# Designing a minibinder against ribonuclease VapC

The target is the ribonuclease VapC from Brevundimonas.

Target sequence: MIVIDASIMLAWLLPDEDSEAAEPVIVLARTAGAVAPAVFPLEVANAMRTNILRRRIDNAYRDKAISQFERVGVARDLEAFEPEVLAETIRLSDLHGLTIYDAAYLELARRIDCPIGSFDTDLRKAAQAENVPVYPQ

Starting binder sequence: SPRREEIAELSQELKAVDGAIYRRRRSPDAGSRAGRAFLARAKARQNRLITRILSAVPALRREEQ

Every structure and outcome described here is a computational prediction, and none has been measured.

## 1. K15R

K15, in the binder's first helix, hydrogen bonds to the backbone of target T31 and rests against A32. What happens if it becomes arginine?

Predicted affinity is essentially unchanged, so the starting sequence remains the working design. R15 makes the same contacts, which suggests that either long, basic side chain can serve here.

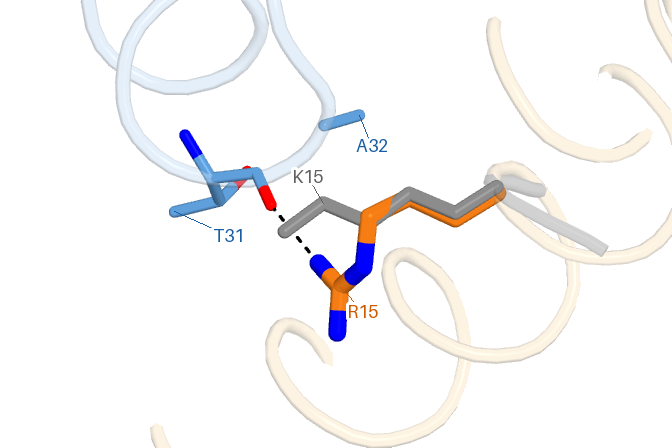
K15R beside target T31 and A32, with the old side chain in gray, the new one in orange and target residues in blue. Dashes in these pictures mark polar contacts in a single prediction; the discussion ignores those that don't recur across predictions.

## 2. I7L

Earlier in the same helix, binder I7 leans on target T31. Can its isomer leucine take its place?

The variant comes out far behind in the prediction, and I7 stays. No reliable binding arrangement emerges. Leucine branches farther from the backbone and may fit differently, but this modest contact hardly explains so large an effect.

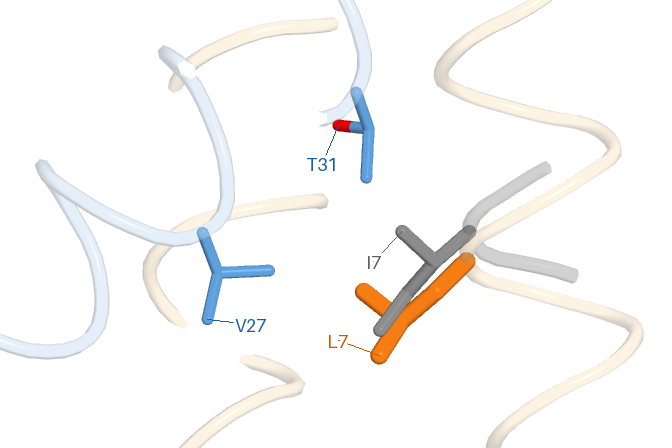
I7L shown with target V27 and T31.

## 3. R25Q/N47S

Binder R25, in the first helix, forms a salt bridge with D113 in a target loop. N47, in the second helix, only grazes target P133 and Y135. How does the design fare with glutamine at 25 and serine at 47?

Predicted affinity is much lower, and neither mutation is kept. The binder has no dependable placement. Losing the positive charge beside D113 is a plausible cause, although the two mutations cannot be judged separately.

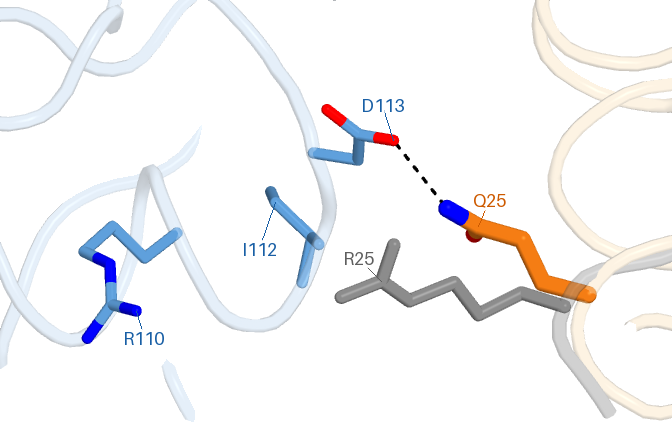
R25Q shown with target R110, I112 and D113.

## 4. I50F

I50, in the binder's second helix, nestles against target L28, P115 and Y135. Does phenylalanine suit this hydrophobic patch?

This variant is expected to be a far weaker binder and is set aside. Its position on the target becomes uncertain, perhaps because a rigid ring needs more room than the patch offers.

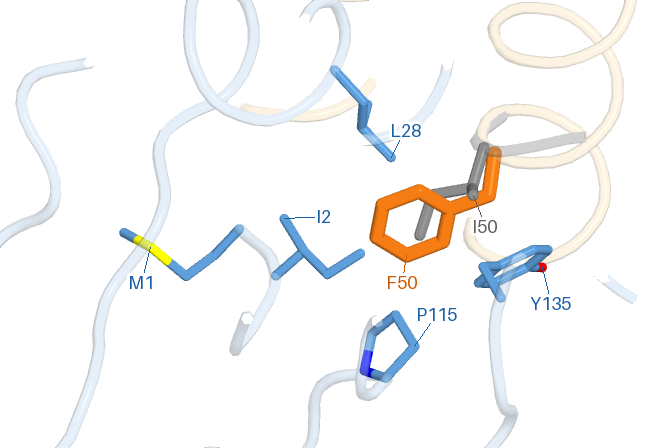
I50F among target M1, I2, L28, P115 and Y135.

## 5. T51L

Next door, binder T51 makes only glancing contact with Y135, in a loop near the target's C-terminus. What does leucine do here?

Predicted affinity is higher, and T51L enters the working design. L51 settles against Y135. Its longer, nonpolar side chain probably covers aromatic surface that threonine could scarcely reach.

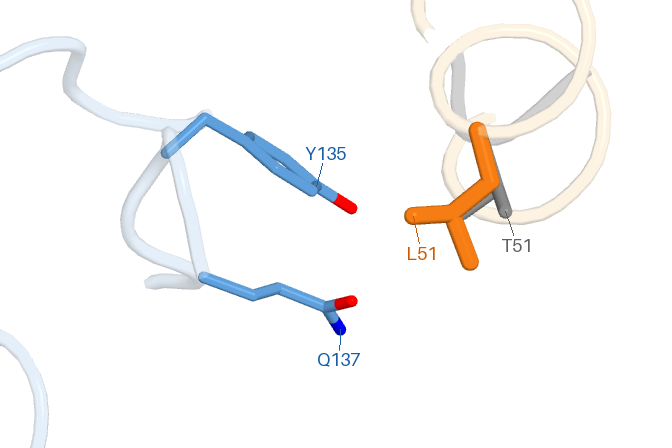
T51L next to target Y135 and Q137.

## 6. I50Y

Binder I50 sits where target L28 meets P115 and Y135. How does tyrosine, a ring with a hydroxyl group, compare with it?

The prediction puts the variant far behind the working design, so isoleucine remains. No convincing complex forms in the model. Both aromatic replacements fare badly, pointing to ring bulk as the likely shared problem.

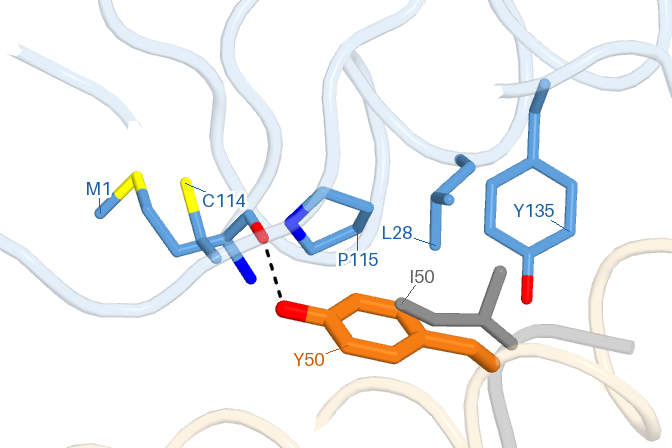
I50Y among target M1, L28, C114, P115 and Y135.

## 7. I7H

This round returns to binder I7 and its contact with target T31. Could histidine, which can hydrogen bond, partner that threonine?

Predicted affinity is far lower, and the mutation is dropped. The model cannot place the variant with confidence. Since leucine also fares poorly, isoleucine's particular shape may matter, though the contacts leave the reason open.

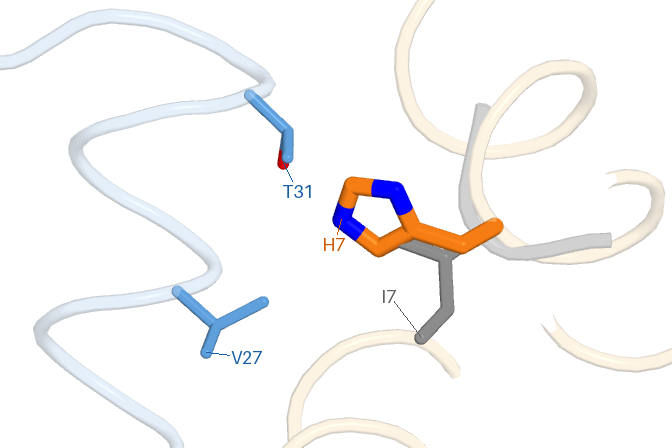
I7H laid onto the earlier design's pose, with target V27 and T31.

## 8. D18S

D18, in the binder's first helix, lies against target M1 and hydrogen bonds to its backbone. Can the smaller serine do that job?

A much weaker binder is expected, so D18 is retained. The variant lacks a well-defined binding mode. Serine may be too short to reach M1, and it gives up a negative charge that could suit the target's amino terminus.

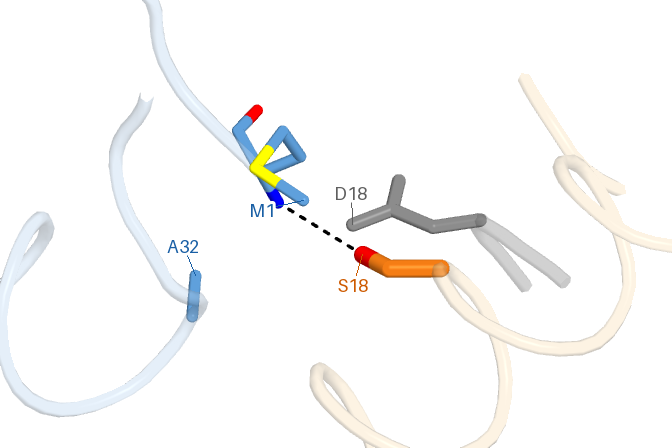
D18S near target M1 and A32.

## 9. R61M

At the far end of the binder's second helix, R61 lies along target E23 and forms a salt bridge with it. What if methionine, long but uncharged, replaces it?

The variant falls far behind in the prediction and is discarded. It finds no trustworthy position on the target. Methionine can mimic arginine's hydrocarbon stem, so the missing charge is the likelier explanation.

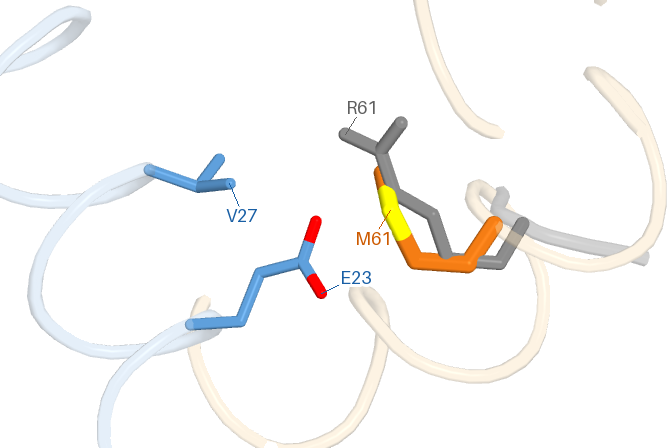
R61M with target E23 and V27.

## 10. V57L

One turn earlier, binder V57 fits against P24 and V27 on a target helix. What does leucine's extra carbon do?

Predicted affinity is much lower, and valine stays. The modelled complex is no longer reliable. Leucine is also hydrophobic, so size or shape is the probable issue where these helices meet.

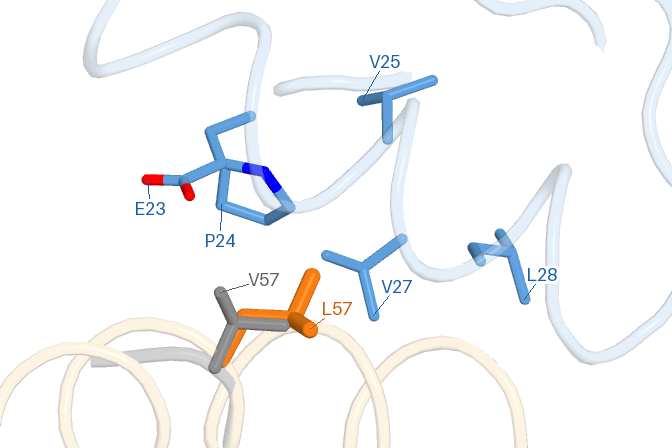
V57L laid onto the earlier design's pose, with target E23, P24, V25, V27 and L28.

## 11. N47H/L54G

Binder N47 skims target P133 and Y135, while L54 is surrounded by target P24, V25, L28 and Y135. What follows from histidine at 47 together with glycine at 54?

The pair is expected to make a far weaker binder and is not adopted. No credible arrangement is found. Glycine removes a central hydrophobic side chain and tends to loosen helices, making it the natural suspect, but this round cannot separate the mutations.

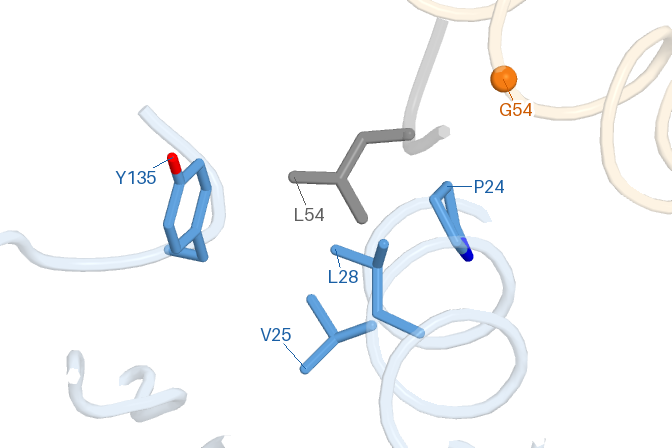
L54G with target P24, V25, L28 and Y135.

## 12. Q46R

Q46, in the binder's second helix, hydrogen bonds to the backbone of target D113. How does arginine perform in its place?

It comes out ahead in the prediction, and Q46R joins the working design. R46 preserves the backbone bond, and binder N47 gains a hydrogen bond to target Y135. Meanwhile, binder I7 loses its packing against target T31, S11 against A32, and I50 against P115. Extra positive charge near the acidic D113 may help, although R46 shows no salt bridge at this stage.

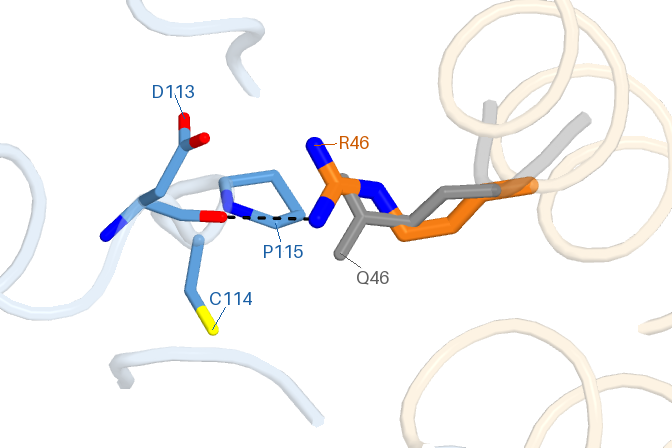
Q46R beside target D113, C114 and P115.

## 13. N47H

Binder N47 now hydrogen bonds to target Y135. What does histidine do here when introduced alone?

Predicted affinity is higher, so N47H is carried forward. H47 keeps the hydrogen bond and also presses against Y135, and that added ring contact likely explains the gain. This casts further suspicion on L54G in round 11, although that variant lacked R46.

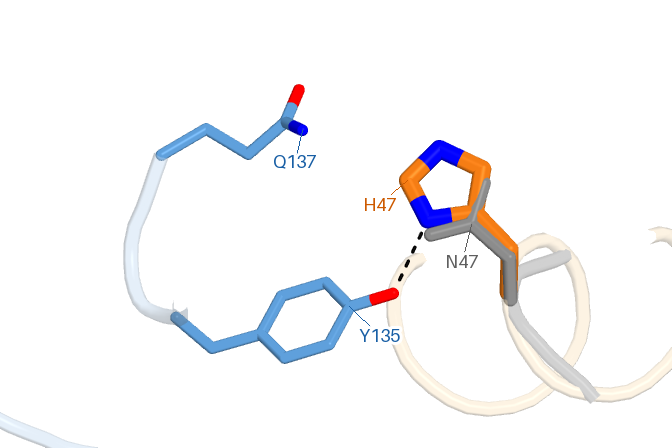
N47H beside target Y135 and Q137.

## 14. L51F

In the working design, binder L51 rests on target Y135 and Q137. Would phenylalanine suit this spot beside a tyrosine?

The variant is expected to be a weaker binder, and leucine is kept. F51 loses the Y135 contact and merely brushes Q137. Leucine seems to offer both the reach that threonine lacks and a fit that the rigid ring cannot match.

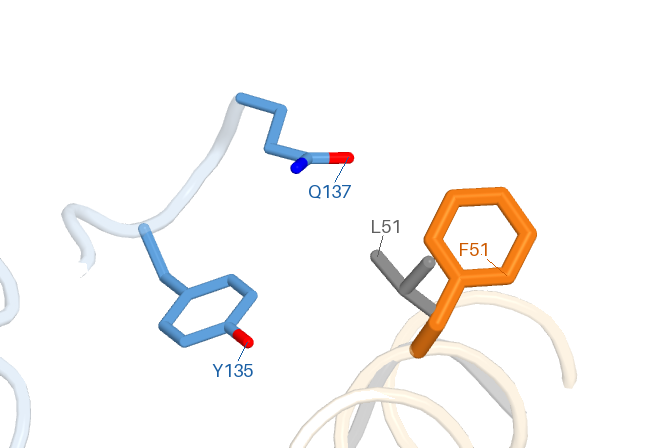
L51F near target Y135 and Q137.

## 15. V57H

Binder V57 now touches target E23 as well as P24 and V27. How does histidine fare among these acidic and nonpolar neighbors?

It lands far behind in the prediction, leaving the working design unchanged. H57 holds no consistent contact with the target. As with leucine, a larger side chain seems hard to accommodate.

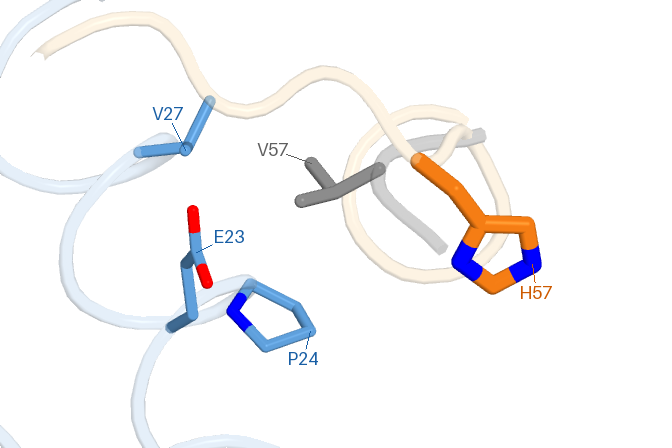
V57H with target E23, P24 and V27.

## 16. V57E

Binder V57, against target E23, P24 and V27, is varied again. What about flexible, negatively charged glutamate?

Predicted affinity is far lower, and V57 remains. E57 still touches the same residues, but brings its charge close to that of E23. Repulsion probably adds to the difficulty of replacing a compact valine with something longer.

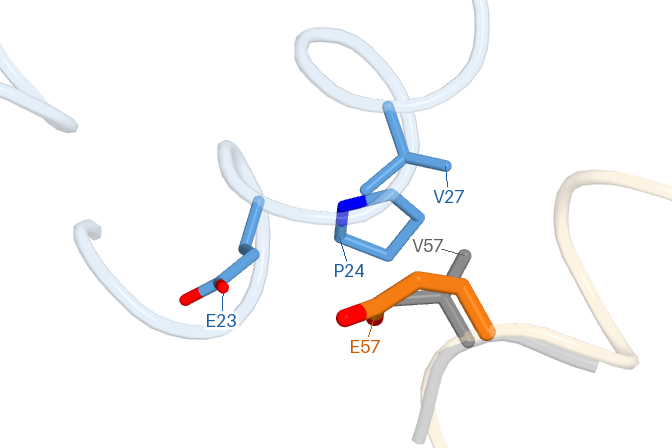
V57E with target E23, P24 and V27.

## 17. R46I/H47N

Binder R46 hydrogen bonds to the backbone of target D113 and touches P115, while H47 bonds to and lies against target Y135. What happens with isoleucine at 46 and a return to asparagine at 47?

The result is expected to be a much weaker binder, and both mutations are rejected. Its placement is uncertain. The variant differs from the round 12 design only by R46I, which implicates isoleucine beyond the cost of losing histidine. Its side chain offers the D113 loop neither a hydrogen bond nor a charge.

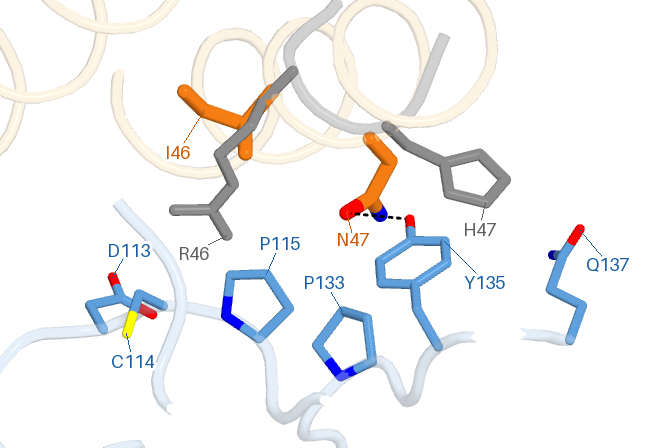
R46I/H47N with target D113, C114, P115, P133, Y135 and Q137.

## 18. L14V/K43R

L14, in the binder's first helix, touches target A32, and K43, in the second, forms a salt bridge with target D113. How do valine at 14 and arginine at 43 fare together?

The pair comes out ahead in the prediction, and both are kept. V14 still touches A32, while R43 retains the salt bridge and also lies against D113. Binder R46 gains a salt bridge to D113, I21 packs against that same residue, and S11 regains its contact with target A32. Binder R25 loses a hydrogen bond to the backbone of target I112. A closer fit around D113 may explain the gain, but neither mutation can be credited alone.

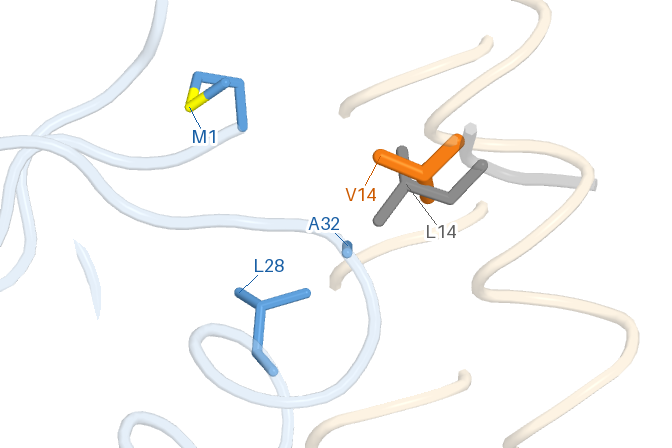
L14V near target M1, L28 and A32.

## What the predictions favor

The best design overall carries L14V/K43R/Q46R/N47H/T51L. It has a confidently modelled interface and much higher predicted affinity than the starting binder.

Final binder sequence: SPRREEIAELSQEVKAVDGAIYRRRRSPDAGSRAGRAFLARARARRHRLILRILSAVPALRREEQ

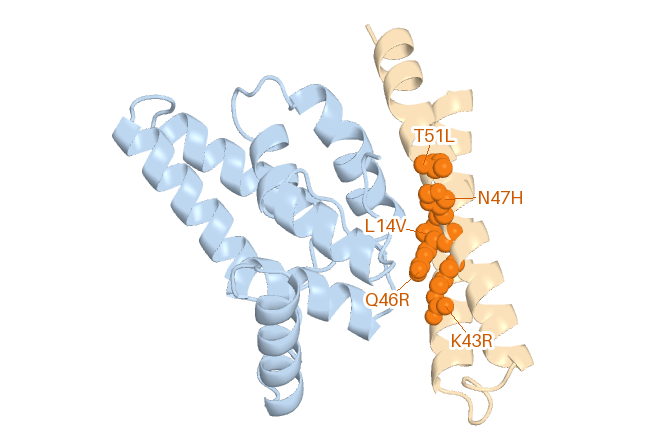
The final complex, with the target in pale blue, the binder in pale orange and side chains that differ from the start as orange spheres.

The predictions favor a hydrophobic core of aliphatic side chains. Binder I50, I53, L54 and V57 cover the target helix from P24 to L28, with I50 and L54 also reaching Y135. At the core's edge, target Y135 is best served by histidine at binder position 47 and leucine at 51.

Around this core, the models favor complementary charge. Binder R25, R43 and R46 pair with target D113, and R61 pairs with E23. Along the first helix, binder S11 and K15 hydrogen bond to target T31, V14 touches A32, and D18 bonds to the backbone of M1. Arginine serves about as well as lysine at 15, and isoleucine is preferred at 7 despite making no contact in the final model.

The changes to avoid in the binder, on these predictions, are aromatic rings at 50, phenylalanine at 51, larger or acidic residues at 57, serine at 18, and nonpolar replacements at 46 or 61. Glycine at 54 and loss of charge at 25 also look risky, though each appears only alongside another mutation.